# Side-chain changes in a minibinder against Pseudomonas aeruginosa manganese superoxide dismutase

A tyrosine on one helix of Pseudomonas aeruginosa manganese superoxide dismutase marks the site addressed by this 79-residue minibinder. Around it lie leucines, histidines and several charged side chains. All structures here are model-generated, and every effect on binding is predicted from them rather than measured.

Target sequence: MPHALPPLPYAYDALEPHIDALTMEIHHSKHHQTYVNNLNAALEGTPYAEQPVESLLRQLAGLPEKLRTPVVNNGGGHANHSLFWTVMSPQGGGRPDGDLGRAIDEQLGGFEAFKDAFTKAALTRFGSGWAWLSVTPQGSLLVESSGNQDSPLMNGNTPILGLDVWEHAYYLKYQNRRPEYIGAFYNVIDWREVARRYAQALA

Starting binder: SYMAEKFVEILKKALREEGFSENDIKQVGELYRKAVEMYEKEGTELSKEELVRLAYVILSAFMDPKRRQKVLDKLSKDL

Predicted starting complex, target first:
């Protein structure tokens, strides 16, 4: 099966007032759909056409050279947004507990220190990109950022939370006020889903 | 771009007809222009309905619902 746009797990207006409904609709139905269409077009007729996008990104150097840029740009866009929709929820917010909460306390200095580092990663990403909470191959938590549609998967890490800081993710409601967008994001994070992804990354 | 300028001028005309100050018209017009140009740069085409909804989002922070709806109705007609 070629790649497909995953359905949103909630209505386009479900994240109001933190992310406006028009942004969610255009972002999902047009931006993400375009990444999917372009990825499928680039991979058509190749042995890679039905491989999971996460696998392609992890093994980028093993791809024919002419496929690498389309896979990074469009495969990264597809993978990044697929994660993004799932780690947000209209019932989001609060803080993690359990294994993830303990890992944040022990490895990142606590939840407030995590938020400071994550906010800094999101604010200081010049231009288009993403801020991430990732798990390294050694099982450690890492706060990082990436440019454009690059994925932590390309470096062997497993992202478990991501925030899109491309202007198309926030400009309609927040204009140049990226700090307000980042602050609002903490109200919609689905920490249960992030924790589930943390456990999977460790397995 | 030419299309972004066209849409902005239609919105500005609607705002003037509803008696907004030139300062407000300039501020709203710049936000709308930048939003339209953002989508154009990324190759995203907006429908007429989406262009009206875009104006709705921008205007919702600036004015009461009745004045906002009058501007949106004019924009929708002239787009």
């Amino acid at each position: 099966m070629p790649h497909a746009l995953p359905p949103l797990p909630y209505a386009y207006d479900a994240l109001e007032p933190h992310i406006d409904a028009l942004t969610m609709e255009i972002h999902h139905s047009k931006h993400h759909q375009t990444y999917v269409n372009n990825l499928n077009a680039a991979l058509e007729g190749t042995p890679y056409a039905e491989q999971p996008v996460e696998s392609l990104l992890r093994q980028l150097a093993g791809l024919p050279e002419k496929l690498r840029t389309p896979v990074v740009n469009n495969g990264g866009g597809h993978a990044n947004h697929s994660l993004f929709w799932t780690v947000m929820s209209p019932q989001g917010g609060g803080r993690p507990d359990g294994d993830l909460g303990r890992a944040i306390d022990e490895q990142l200095g606590g939840f407030e220190a995590f938020k400071d580092a994550f906010t800094k990663a999101a604010l200081t990403r010049f231009g288009s990109g993403w801020a991430w909470l990732s798990v390294t191959p050694q099982g450690s938590l890492l706060v990082e950022s990436s440019g454009n549609q690059d994925s932590p998967l390309m470096n062997g890490n497993t992202p478990i939370l991501g925030l899109d800081v491309w202007e198309h993710a926030y400009y309609l409601k927040y204009q140049n006020r990226r700090p307000e967008y980042i602050g609002a994001f903490y109200n919609v994070i689905d920490w249960r889903e992030v924790a589930r992804r943390y456990a999977q990354a460790l397995a | 771009s030419y299309m972004a300028e066209k849409f902005v001028e239609i919105l500005k005309k609607a705002l003037r007809e509803e008696g907004f100050s030139e300062n407000d018209i300039k501020q709203v017009g710049e936000l709308y222009r930048k939003a339209v140009e953002m989508y154009e740069k990324e190759g995203t085409e907006l429908s007429k309905e989406e262009l009206v909804r875009l104006a709705y989002v921008i205007l919702s922070a600036f004015m009461d619902p009745k004045r906002r709806q009058k501007v949106l109705d004019k924009l929708s007609k002239d787009l």

Binder helix 2 lays K34, A35 and M38 against target Y171, while its E42 hydrogen-bonds to target H31 and H168. The following loop meets target K30, and helix 3 covers target L22 and L172. Each candidate derives from, and is compared with, the working design, the best-scoring sequence up to that point.

## 1. V36L, M38K and L46E

Together, V36L, M38K and L46E score far below the starting design. The binder shifts, and residue 38 leaves target E167, H168 and Y171 for target K173, where like charges may repel. Residue 36 makes no stable contact in either form, and E46 lacks the leucine's faint contacts.

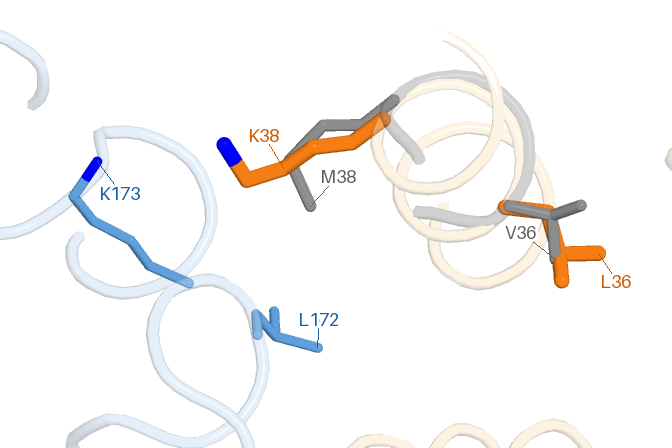
M38K and V36L near target L172 and K173, with the old binder overlaid on the new pose, old side chains gray, new ones orange and target residues blue. Dashes in these pictures mark polar contacts in a single prediction; the text counts only contacts that most of the models share.

## 2. V36L, M38K and V52I

Combining V36L, M38K and V52I gives a large predicted loss. In an altered pose, binder K38 hydrogen-bonds to the backbone of target L172, apparently a poor exchange for the methionine's packing. Positions 36 and 52 remain outside the interface.

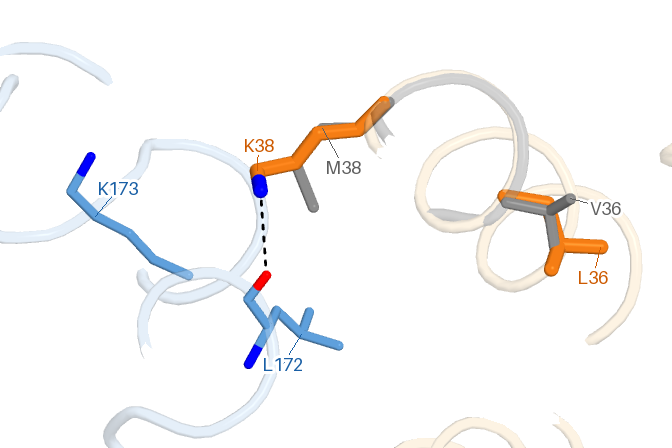
Overlay of M38K and V36L near target L172 and K173.

## 3. A35T and V57I

The pair A35T and V57I is predicted to be severely damaging. Binder I57 retains target L22 and L172, but T35 only grazes target Y171, and binder E42 moves a hydrogen bond from target H31 to target Y35. A branched threonine may fit poorly where alanine sits, although neither mutation is tested alone.

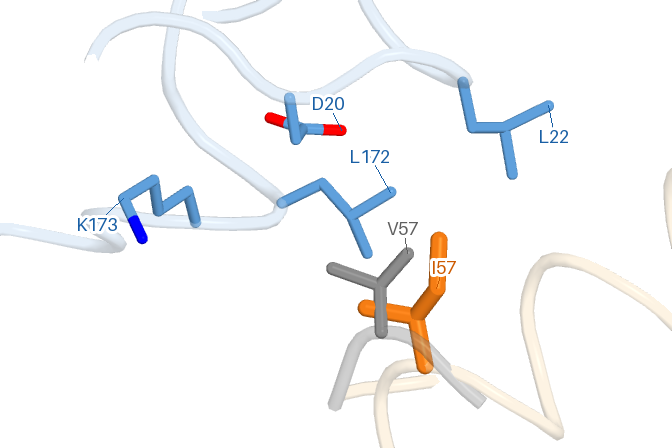
V57I among target D20, L22, L172 and K173.

## 4. V28L, E30K and M38K

With V28L, E30K and M38K, the candidate is predicted to bind much more weakly. The pose changes, carrying residue 38 from the target Y171 patch to target D20. Neither 28 nor 30 engages the target consistently, before or after.

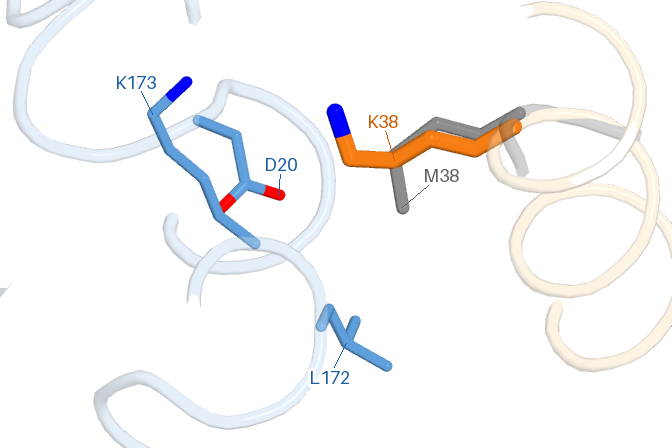
Overlay of M38K near target D20, L172 and K173.

## 5. T44I

The single mutation T44I yields a predicted gain. This loop residue keeps its contact with target K30 and adds target H31, suggesting that a larger nonpolar side chain better covers the lysine stem and histidine ring. I44 enters the working design.

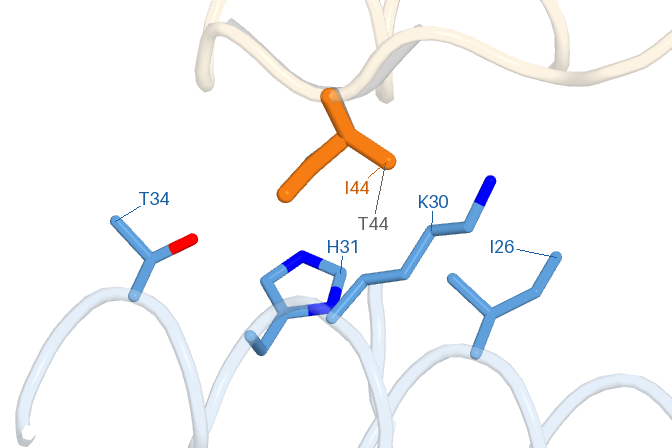
T44I beside target I26, K30, H31 and T34.

## 6. E42D, E45Y and L46D

A candidate bearing E42D, E45Y and L46D scores far below the working design. The binder repositions, losing the hydrogen bonds from residue 42 to target H31 and H168 and from the backbone of 45 to target K30. Aspartate may be too short to bridge the histidines, but its effect is not isolated.

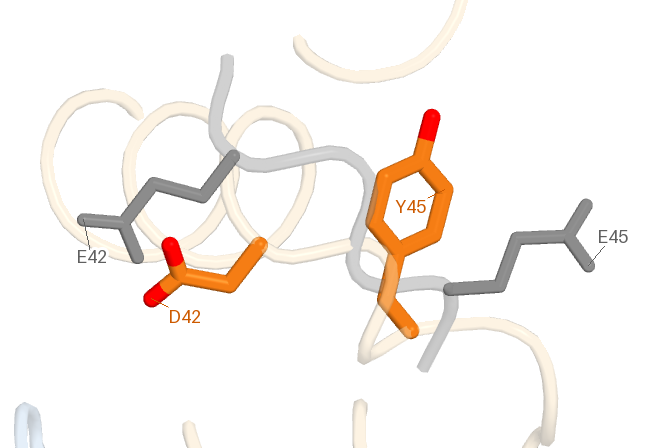
Overlay of E42D and E45Y, with no target residue near enough to draw.

## 7. I44T and M63P

Pairing the reversion I44T with M63P brings a large predicted loss. The binder can no longer be placed reliably. Because the starting design accommodates T44, the proline may contribute by constraining a loop, even though binder M63 has no stable target contact.

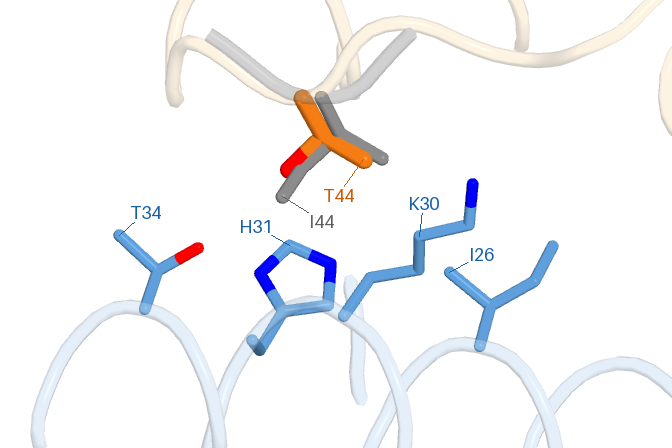
I44T with target I26, K30, H31 and T34.

## 8. L46E

On its own, L46E is predicted to be highly damaging. The leucine only brushes target I26 and K30, yet the glutamate variant adopts another pose and finds no partner for its new charge. Such faint contacts do not explain the size of the effect.

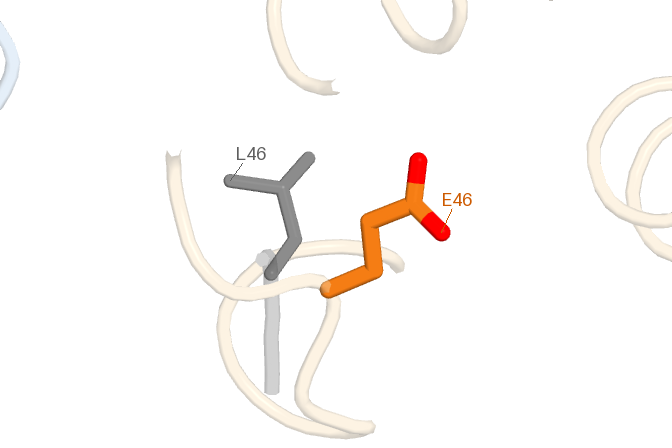
Overlay of L46E, with no target residue in drawing range.

## 9. L31K and L54I

The combination of L31K and L54I scores above the working design. Binder K31 rests against target Q175, which the leucine only skims, and I54 reaches target L22 as well as L172. A close approach between the negative charges of binder E50 and target E25 also disappears. Any of these changes could help, and both mutations are carried forward.

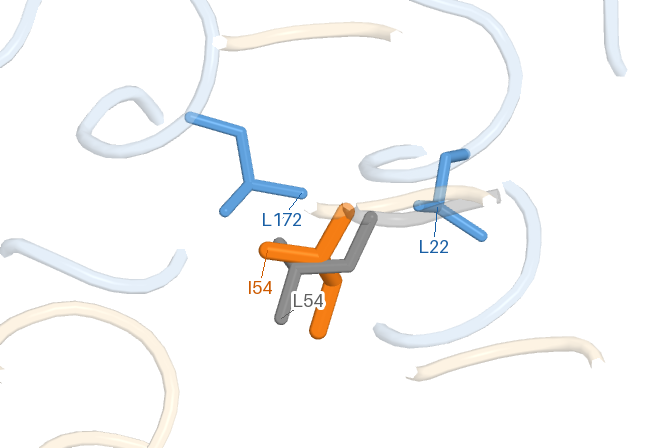
L54I against target L22 and L172.

## 10. M38K, I44T and R53A

Introducing M38K, I44T and R53A produces a large predicted loss. No dependable pose emerges. Three interface side chains change at once, and alanine cannot replace the salt bridge from binder R53 to target E25, so the damage may be cumulative.

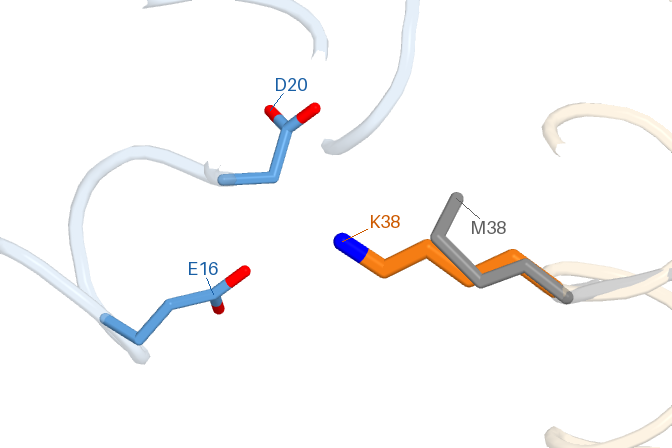
Overlay of M38K with target E16 and D20.

## 11. I44S and L46E

I44S with L46E is predicted to be tolerated, scoring about level with the working design, which is retained. Residue 44 leaves target K30 and H31 and just reaches target Q175, while E46 has no lasting contact. Since the pose differs, this says little about whether the original interface accepts either mutation.

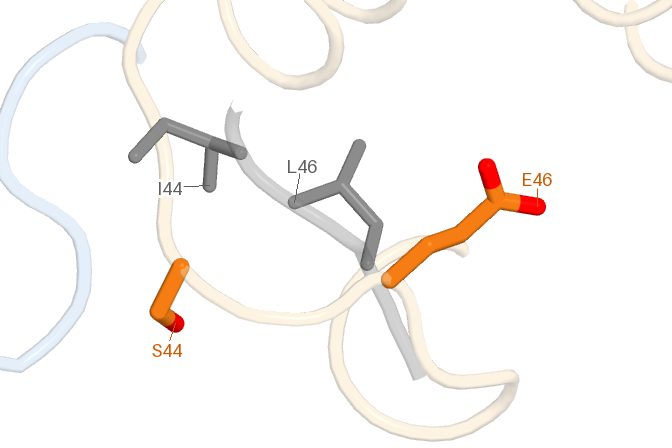
Overlay of I44S and L46E, with no target residue close enough to show.

## 12. K34A, R53V and I54Q

The candidate carrying K34A, R53V and I54Q is predicted to bind far more weakly. Its placement is uncertain. The replaced side chains contact target Y171, E25, L22 and L172, so reduced packing, a missing salt bridge and a polar amide facing leucines are all plausible causes.

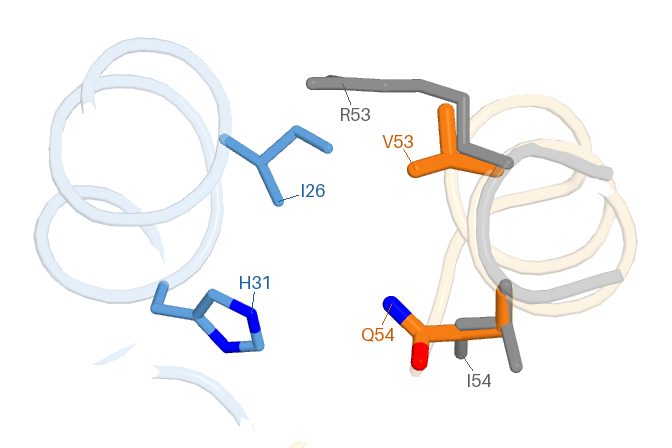
Overlay of R53V and I54Q with target I26 and H31.

## 13. K31L, M38K and I44T

A large predicted loss follows K31L, M38K and I44T. In the rearranged complex, residue 31 moves from target Q175 to I26, and residue 44 disengages. Binder K38 again trades the methionine's packing for a hydrogen bond to the target L172 backbone.

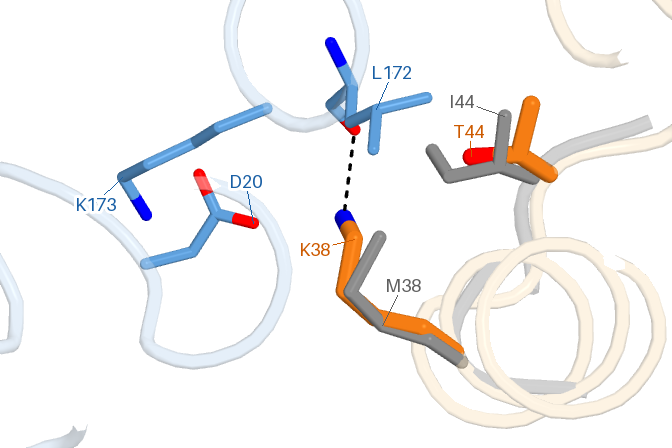
Overlay of M38K and I44T near target D20, L172 and K173.

## 14. R53K and I54L

R53K plus I54L scores below the working design. Lysine preserves the contact with target L22 and the salt bridge to target E25, but residue 54 loses L22 and binder E50 again approaches E25. These changes appear to outweigh new contacts, including a hydrogen bond from binder K34 to target N176.

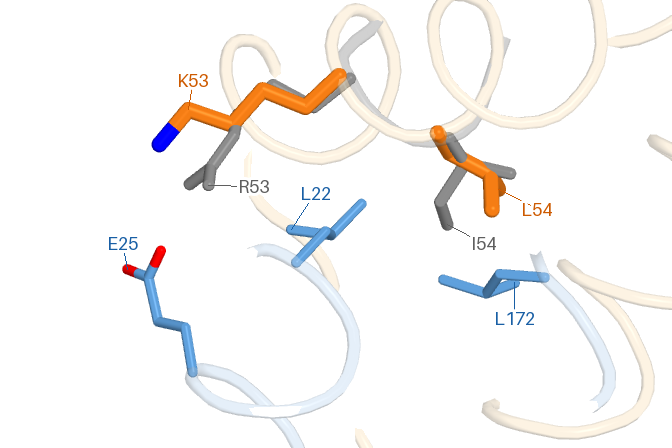
R53K and I54L beside target L22, E25 and L172.

## 15. R53W

R53W alone is predicted to be damaging. Tryptophan lies against target A21 and L22 but forfeits the salt bridge to target E25, which now has binder E50 nearby. Positive charge seems more useful here than added nonpolar surface.

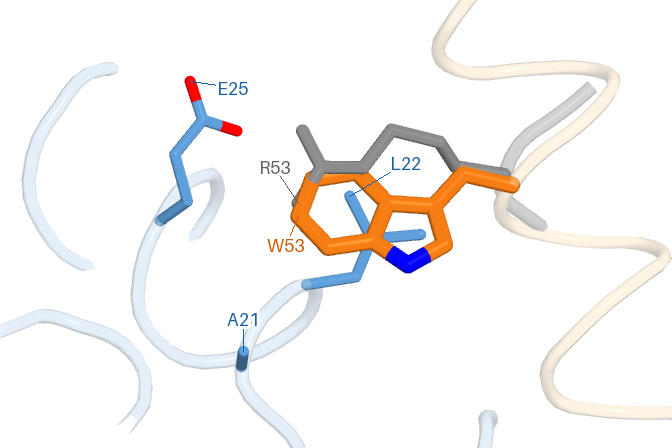
R53W with target A21, L22 and E25.

## 16. M38K, R53K and S76I

The set M38K, R53K and S76I scores far below the working design. The binder relocates, placing K38 beside the like charge of target K173, while K53 leaves target L22 and E25 for E167 and Y171. Position 76 stays out of the interface.

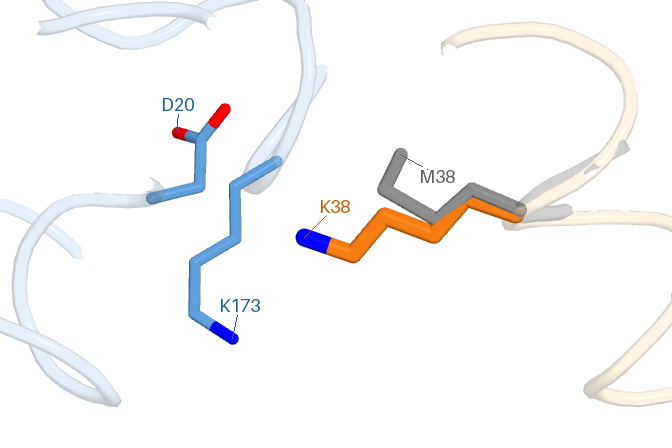
Overlay of M38K near target D20 and K173.

## 17. K31L, I44T and R53H

With K31L, I44T and R53H, binding is predicted to be much weaker. In a different pose, binder H53 hydrogen-bonds to target E167 and touches Y171, leaving E25 behind. Binder L31 moves to target I26 and T44 has no stable partner, so no single cause stands out.

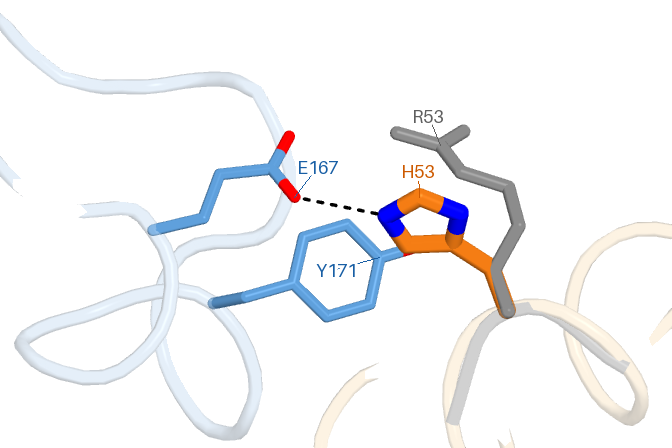
Overlay of R53H beside target E167 and Y171.

## 18. K31Y, M38K and Y56R

Together, K31Y, M38K and Y56R are predicted to be advantageous. The pose holds, and binder K38 gives up target H168 but keeps Y171 and forms a salt bridge with E167. Binder Y31 retains target Q175, V57 adds target D20, and position 56 has no steady contact before or after. Lysine thus appears to suit position 38 when the surrounding sequence keeps it facing E167, though no mutation can be credited individually. All three join the working design.

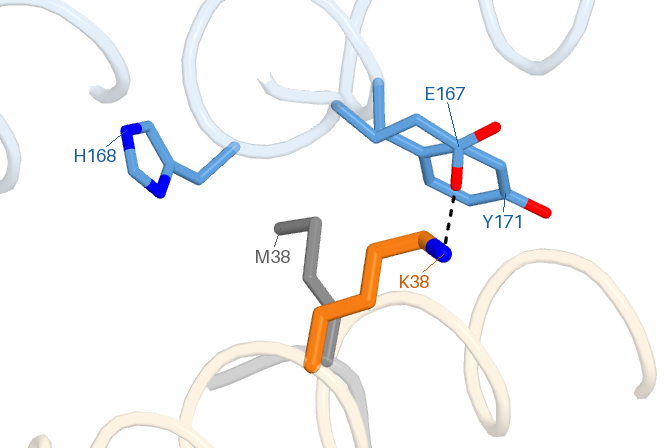
M38K with target E167, H168 and Y171.

## 19. Y31R

The mutation Y31R gives a large predicted loss. Arginine still meets target Q175, but binder E42 loses its hydrogen bond to target H31 and binder V57 loses target D20 and L22. New packing against target W166 and K30 apparently does not compensate. The tyrosine ring may help seat the binder; charge alone is an unlikely explanation, since an earlier working design carries lysine here.

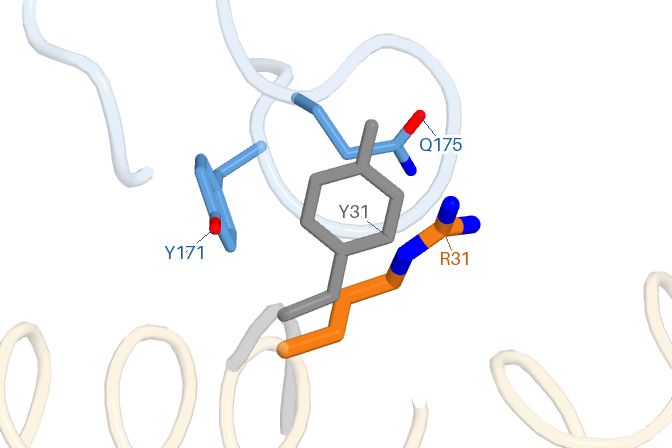
Y31R near target Y171 and Q175.

## The resulting design and its interface

Candidate 18 is the best overall and scores far above the starting design, from which it differs by L31Y, M38K, T44I, L54I and Y56R.

Final binder: SYMAEKFVEILKKALREEGFSENDIKQVGEYYRKAVEKYEKEGIELSKEELVRIARVILSAFMDPKRRQKVLDKLSKDL

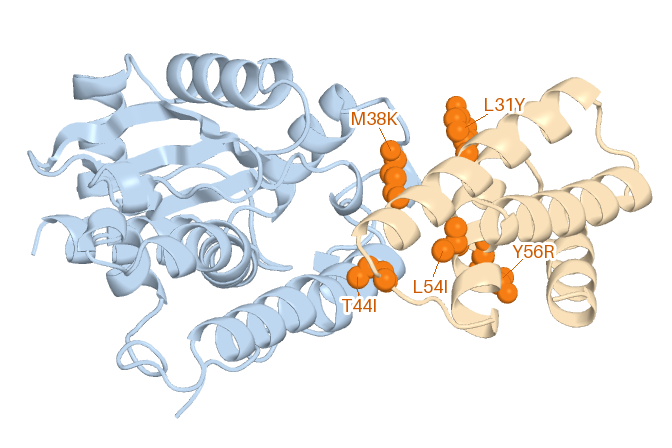
The final complex, with the target pale blue, the binder pale orange and side chains that differ from the start as orange spheres.

The predictions favor nonpolar packing bordered by complementary polar groups. On binder helix 2, K34 and a small A35 cover target Y171, Y31 meets target Q175, and Y39 lies against target I26, H31 and L172. Glutamate at 42 bridges target H31 and H168. Isoleucine is favored at 44, against target K30 and H31, while branched aliphatic residues at 54 and 57 cover target L22 and L172. Binder K38, E50 and R53 pair with target E167, K30 and E25, respectively.

The predictions argue against removing the positive charge at 53, placing arginine at 31 and, less directly, enlarging 35 or shortening 42. Other new charges call for caution: every candidate with an acid at 46 changes pose, and lysine at 38 accompanies a predicted gain only where it pairs with target E167.